User: An arginine in a short helix near the end of this target, a bacterial DUF4258 domain-containing protein, meets several side chains of a 93-residue minibinder.

The target sequence is: MRKYVLSSHAKTVITERSIKTEWLEQVFAKPDKLDADPDDPDLKHAFGRIAEHGNRVLRVVYNDSVRPIMIVTVYFDRGMRNKP

The starting binder is: SLLAFFALAFLSKEGLEKATKRYAEDIDSLPGYEAQEIVNDLFDGAEEAKKKNGKYFPSSADKYLDEVEKNGKVDKKELKKIFEDMLKNIKSQ

Computed backbone of the complex, before any changes:
Amino acid sequence: MRKYVLSSHAKTVITERSIKTEWLEQVFAKPDKLDADPDDPDLKHAFGRIAEHGNRVLRVVYNDSVRPIMIVTVYFDRGMRNKP
Amino acid sequence: SLLAFFALAFLSKEGLEKATKRYAEDIDSLPGYEAQEIVNDLFDGAEEAKKKNGKYFPSSADKYLDEVEKNGKVDKKELKKIFEDMLKNIKSQ
Repeated sequence: MRKYVLSSHAKTVITERSIKTEWLEQVFAKPDKLDADPDDPDLKHAFGRIAEHGNRVLRVVYNDSVRPIMIVTVYFDRGMRNKP
Repeated sequence: SLLAFFALAFLSKEGLEKATKRYAEDIDSLPGYEAQEIVNDLFDGAEEAKKKNGKYFPSSADKYLDEVEKNGKVDKKELKKIFEDMLKNIKSQ
């Protein structure tokens, strides 16, 4: 798994949204879907379903142009929830 | 944090008005990924607000949220309009 750091925003929302580190690392390391950000070529969106949390889709937004990779935000994406 | 801010906003009409006004003013300047995050927080707030304060949520907000849930697309201009309509509803009470 590539090395990463959390932005200040990501640290805050991970706590507020009760996101487990294991969920973040699962999706970051082996996403079900990986998209480039439509506006910022430095950003990627990693998606993955979390079985122990109702199979909801976790989205990890990260900056792939820096090392270590910076995770910008993490949240459960309702727009992708119902997609196969 | 948007989630914490929305949670506090639903404690009072004044809090909701402040949050709604801030997003109506700021949404155009935010990156697309932040707009997506805001929509996600709005989904959570809408469910709780409908139980307590559903009169402030315009029907356009319900339609928009349903569309985002089905197709995953977020439009900042439409989102801005929804916050503006919410603000009008809040002020009319």

How do they fit together?

Model: That arginine is the target's R78, met by N40, F43, D44 and E47 on binder helix 3. The same helix faces target R17 and lays Y33 against target strand residues L43, V61 and V72. All structures and outcomes here are computed, with no experiment behind them. Each design is compared with the baseline, the best one so far.

User: Binder E37 hydrogen-bonds to target H9 and T73, salt-bridges R17 and packs against Y75. Binder E69 pairs with target R81. Say whether E37D with E69D raises predicted binding.

Model: It doesn't; it lowers it, and no reliable pose emerges. Aspartate keeps the charge but is one carbon shorter, so reach may matter at either position.

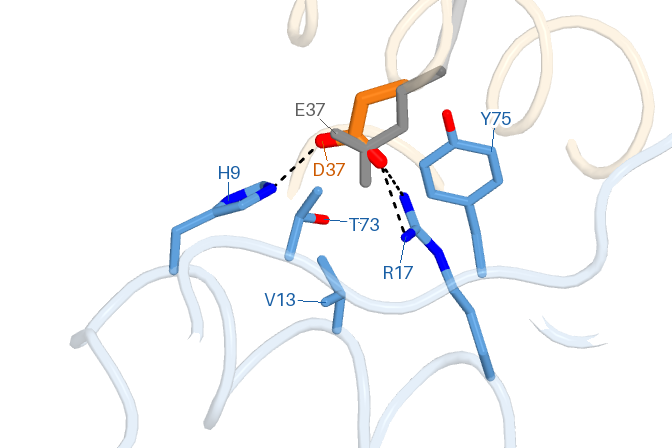
E37D near target H9, R17, T73 and Y75, with the old side chain gray, the new one orange and target residues blue. The close-ups each come from a single predicted structure, whose polar contacts are dashed; the text goes by what most predictions agree on, which may be fewer bonds.

User: Suppose E37F alone replaces that glutamate beside target H9, R17 and T73. Is that a predicted upgrade?

Model: No, a downgrade, again without a dependable pose. Phenylalanine can supply neither the hydrogen bonds nor the salt bridge, which probably explains the loss.

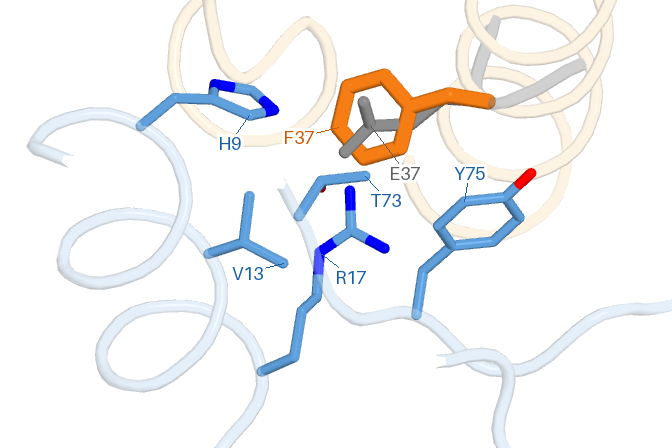
E37F near target H9, R17, T73 and Y75.

User: Binder E34 and K50, on helix 3, make no lasting target contact. Is E34Q with K50A predicted to be stronger or weaker?

Model: Stronger, so it becomes the baseline. Neither new residue engages the target, but binder D44 now packs against target R78 and E47 gains a salt bridge to R81. The benefit seems indirect.

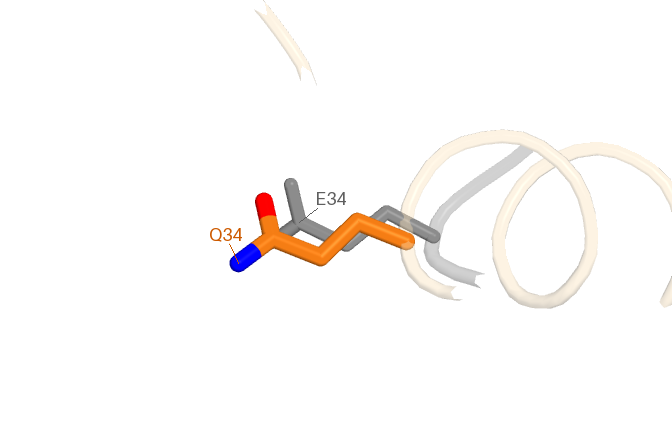
E34Q, with no target residue close enough to draw.

User: Binder A4, in helix 1, also lacks a steady contact. Is A4S expected to bind worse?

Model: No, about equally, and the baseline stays. Serine finds no partner either. Binder L3 loses its packing on target E16 and E69 sits near the like-charged target D77, with little apparent consequence.

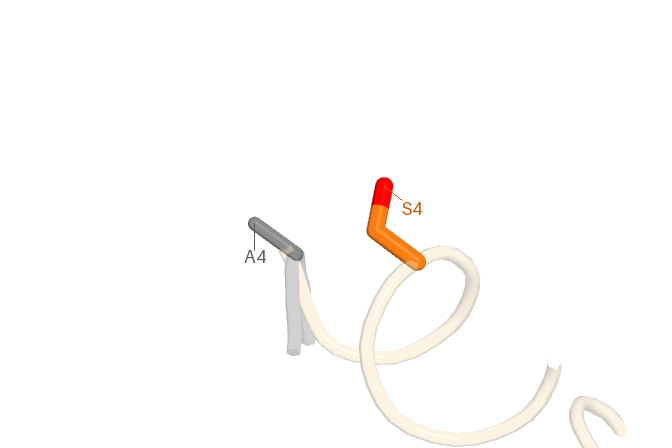
A4S, with the old binder laid onto the new pose and no target residue within drawing range.

User: Binder Q36, in helix 3, only grazes target R59 and Y75. Say whether Q36I raises modelled binding.

Model: It does, and I36 is carried forward. Isoleucine grazes the same residues, while binder L3 loses contact with target E16. The contacts don't explain the gain.

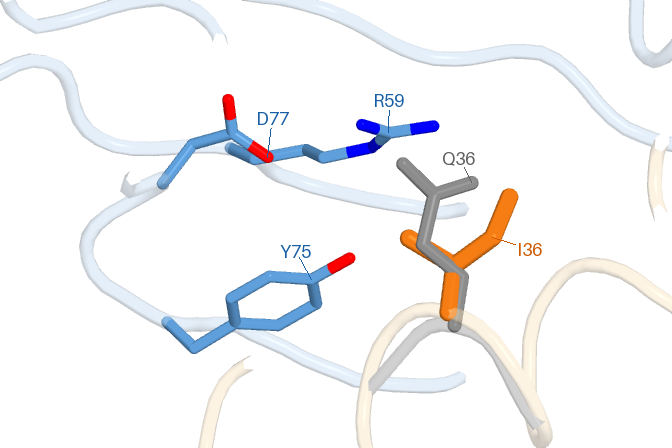
Q36I near target R59, Y75 and D77.

User: Binder N40 packs on target Y75 and R78 and hydrogen-bonds to the F76 and R78 backbone. Binder E69 now pairs with target R59. Would N40Q with E69L be a predicted upgrade?

Model: No, a downgrade. Q40 keeps those contacts and binder D66 gains one with target G79, but L69 merely brushes R59. The missing salt bridge is a plausible cause, though the longer glutamine could contribute.

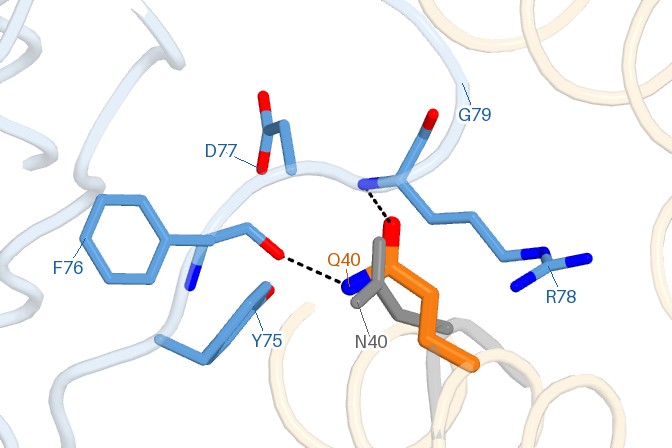
N40Q near target Y75, F76, D77 and R78.

User: Binder F57, in a loop, and L65, in helix 4, both rest against target R78. Does F57H with L65I model as stronger or weaker?

Model: Weaker. The pose shifts, H57 has no steady contact, and I65 only skims target R78 and G79. Arginine offers a carbon chain and a flat face for packing, and the original pair probably covers these better.

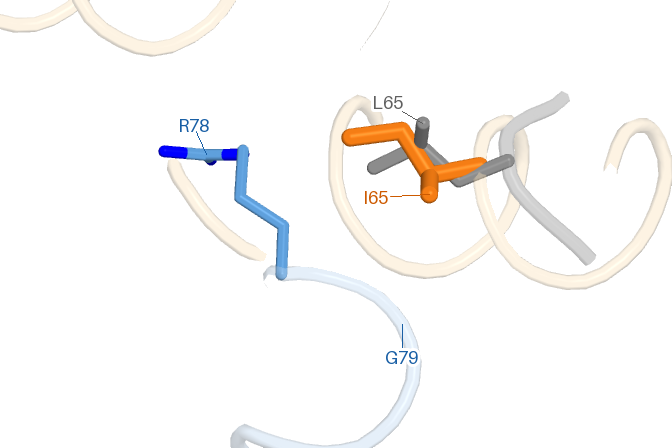
L65I near target R78 and G79.

User: Binder T20, in helix 2, and G32, in helix 3, have no stable target contacts. Is T20I with G32S expected to bind worse?

Model: No, better, and both join the baseline. S32 hydrogen-bonds to D39 in a target loop, and binder D66 gains a salt bridge to target K83. The new hydroxyl plausibly helps, though I20, still without a target contact, may share the credit.

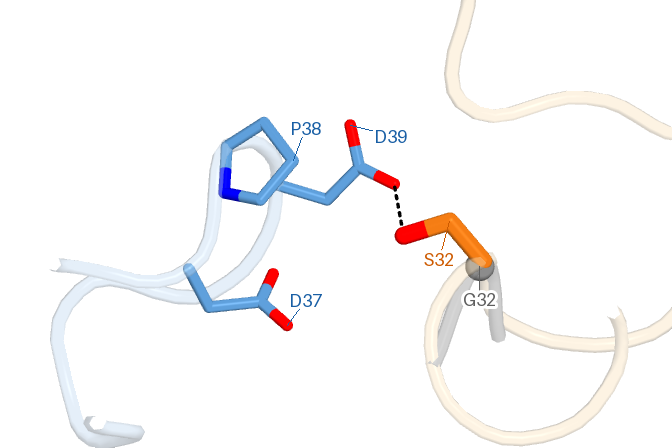
G32S near target D37, P38 and D39.

User: On this baseline, binder E37 holds target H9, R17, T73 and Y75, and E69 pairs with R59. Say whether E37D with E69D raises predicted binding here.

Model: It doesn't; it lowers it sharply. Both aspartates keep their polar partners, but binder N40 loses its hydrogen bond to the target F76 backbone. Perhaps shorter side chains hold on only by pulling the neighbouring interface out of line.

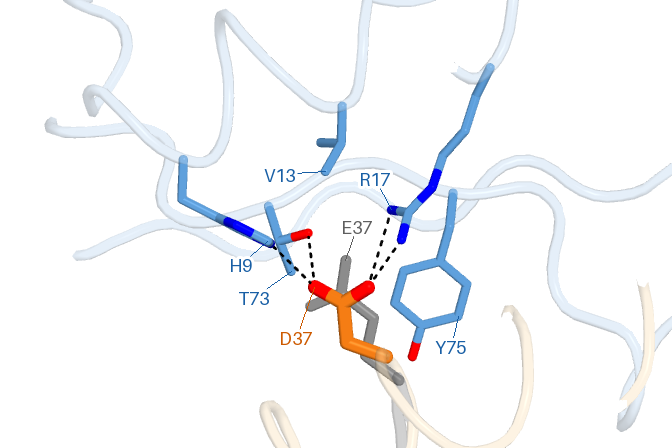
E37D among target H9, V13, R17, T73 and Y75.

User: Binder F43 and D44 both pack on target R78, and D44 also salt-bridges it. Suppose F43N and D44F go in. Is that a computed upgrade?

Model: No, a steep downgrade. N43 hydrogen-bonds to R78, but F44 just grazes target R56. The pose moves, binder F57 and L65 leave R78, and D66 loses target K83. One hydrogen bond apparently cannot replace the ring and acid around this arginine.

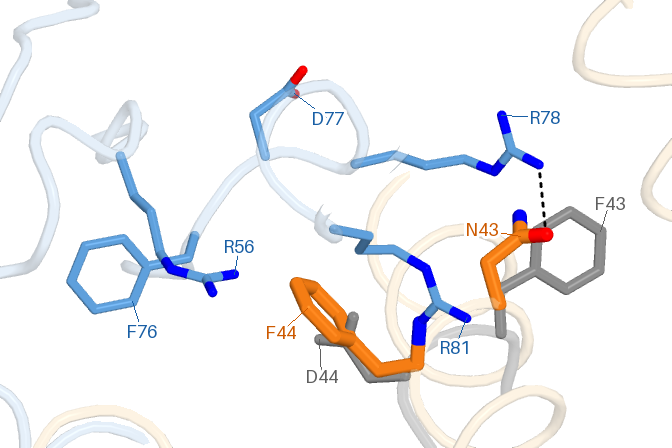
D44F and F43N near target R56, D77, R78 and R81.

User: Binder D66, in helix 4, pairs with target K83, while K63 and K91 have no steady contacts. Is K63E with D66K and K91E predicted to be stronger or weaker?

Model: Stronger, and all three are kept. K66 gives up the salt bridge and packs on target G79, while binder D44 loses its packing on R78. E63 and E91 find no target partner. A more negative binder may suit this arginine-rich site, but no single mutation can be credited.

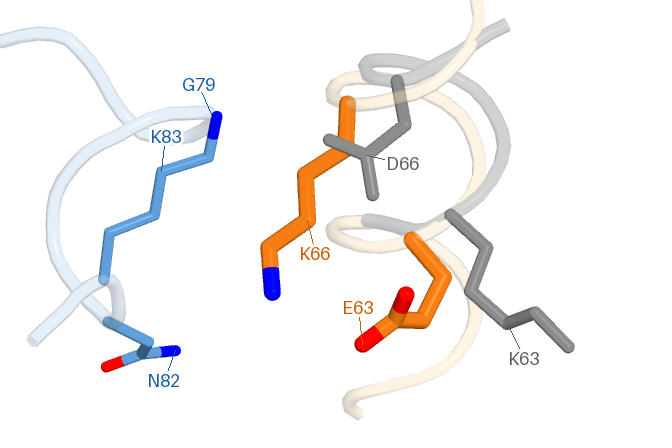
D66K and K63E near target G79, N82 and K83.

User: Binder E37 still holds target H9, R17, T73 and Y75, and E47 salt-bridges R78 and R81. Is E37Y with E47S expected to bind worse?

Model: Yes, far worse, with no trustworthy pose. Hydroxyls can hydrogen-bond but carry no charge, so the likely cost is the loss of salt bridges at both positions.

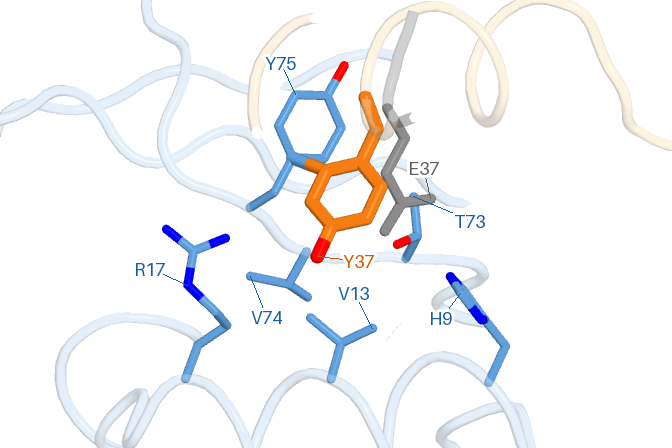
E37Y near target H9, R17, T73 and Y75.

User: Take that same E37, paired with target R17, and binder K66, resting on target G79. Say whether E37K with K66N raises modelled binding.

Model: It doesn't; it lowers it. K37 packs against target H9, V13, T73 and Y75 but loses the hydrogen bonds and salt bridge, and binder D44 picks up R17. N66 only brushes target G79 and K83. Lysine seems to fit the space while bringing an unsuitable charge, though N66 may also cost something.

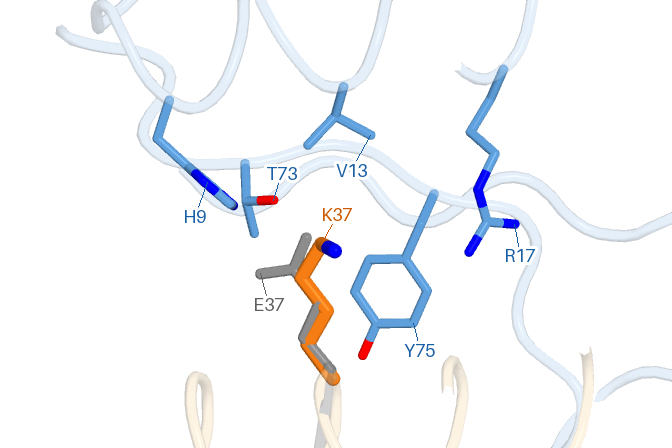
E37K near target H9, V13, T73 and Y75.

User: Binder D41 salt-bridges target R17. Binder E69 pairs with target R59 but lies near the acidic D77. Would D41W with E69Y be a predicted upgrade?

Model: No, a large downgrade. W41 packs on target V13 and R17, and Y69 hydrogen-bonds to D77 and the G79 backbone. Yet both salt bridges go, binder E37 loses R17 too, and N40 loses its bond to target F76. Binder D44 pairs with R17 instead, but the new contacts apparently cannot make up the loss.

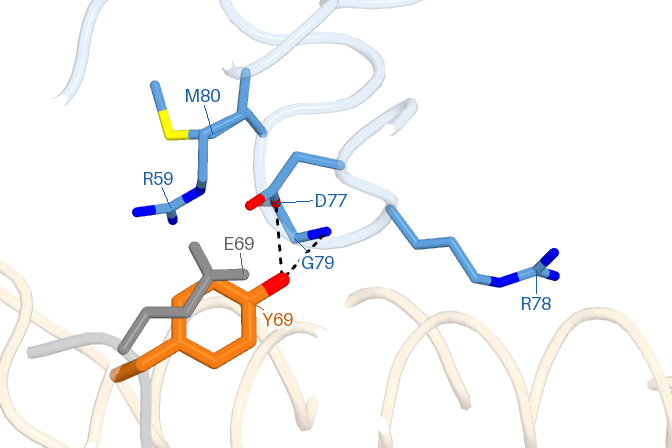
E69Y near target R59, D77, R78 and G79.

User: Binder F83 and M86, in helix 5, have no steady target contacts. Does F83L with M86L model as stronger or weaker?

Model: Stronger, giving a new baseline. Neither leucine engages the target, and binder L65 loses a contact with target G79. The interface offers no explanation; better packing within the binder is one possibility.

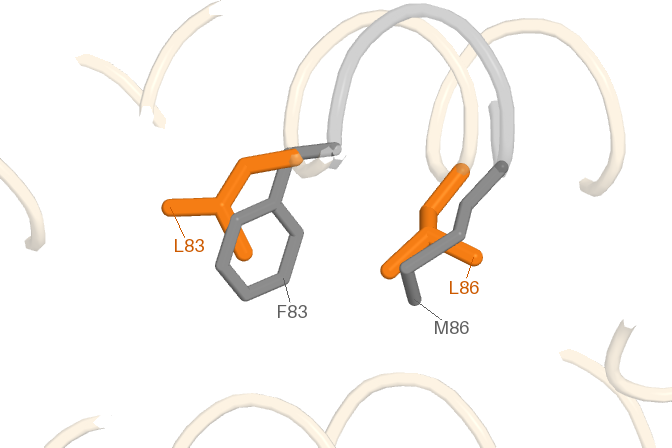
F83L and M86L, with no target residue close enough to draw.

User: Binder S32 hydrogen-bonds to target D39, I36 grazes R59 and Y75, and D44 pairs with R78. Is S32D with I36E and D44G expected to bind worse?

Model: Yes, much worse, and no reliable pose is found. D32 could repel target D39, while G44 removes a salt bridge and may loosen the helix. The share of E36 is unknown.

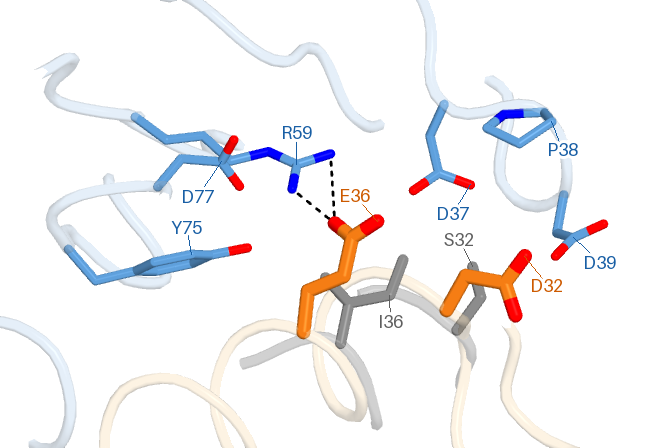
I36E and S32D near target D37, D39, R59 and Y75.

User: Binder L2, in helix 1, packs on target E16 and R17. Binder F43 packs on target R78, and D62 salt-bridges it. Say whether L2S with F43Y and D62E raises predicted binding.

Model: It doesn't; it lowers it greatly. Y43 and E62 keep their R78 contacts, but S2 loses its hold and binder F57 leaves R78. Lost hydrophobic packing at either arginine may be responsible.

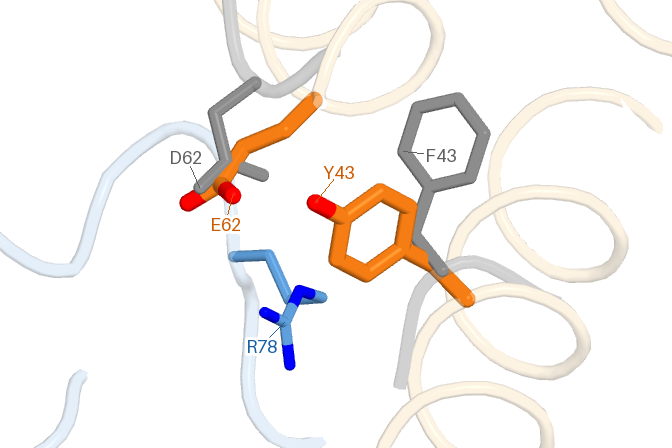
D62E and F43Y beside target R78.

User: Which design comes out best overall?

Model: The one carrying T20I, G32S, E34Q, Q36I, K50A, K63E, D66K, F83L, M86L and K91E. It is predicted to bind far better than the start, with a confidently modelled interface.

Its sequence is: SLLAFFALAFLSKEGLEKAIKRYAEDIDSLPSYQAIEIVNDLFDGAEEAAKKNGKYFPSSADEYLKEVEKNGKVDKKELKKILEDLLKNIESQ

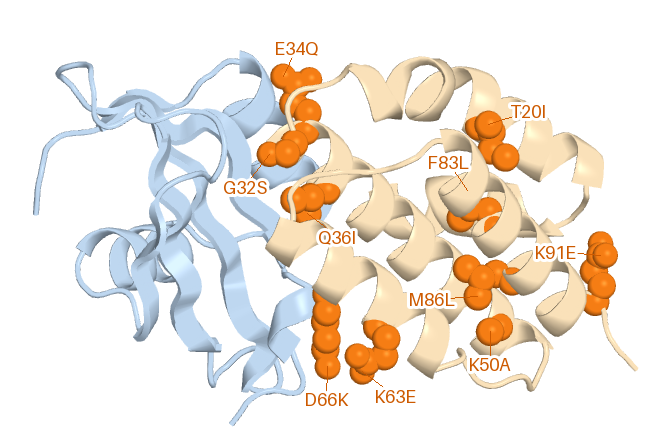
The final complex, with the target pale blue, the binder pale orange and side chains that differ from the start as orange spheres.

User: What does this target want from a binder?

Model: The predictions favor acids facing its arginines, supported by hydrophobic packing. Binder E37 is the clearest case, linking target H9, T73 and R17. Every design replacing it fares worse, though only E37F tests it alone. Binder D41 and L2 also hold R17.

Around target R78, the favored binder supplies acids at 44, 47 and 62, nonpolar cover from F43, F57 and L65, and N40 for backbone hydrogen bonds. Binder Y33 covers the hydrophobic strand patch, S32 offers target D39 a hydroxyl, and E69 pairs with target R59.

The predictions argue against shortening the glutamates at 37 and 69 together, trading interface acids for aromatics, or thinning the packing on R78, although these lessons rest mostly on combined mutations. The computed gains come from the edge of the interface and beyond, with the central side chains left in place.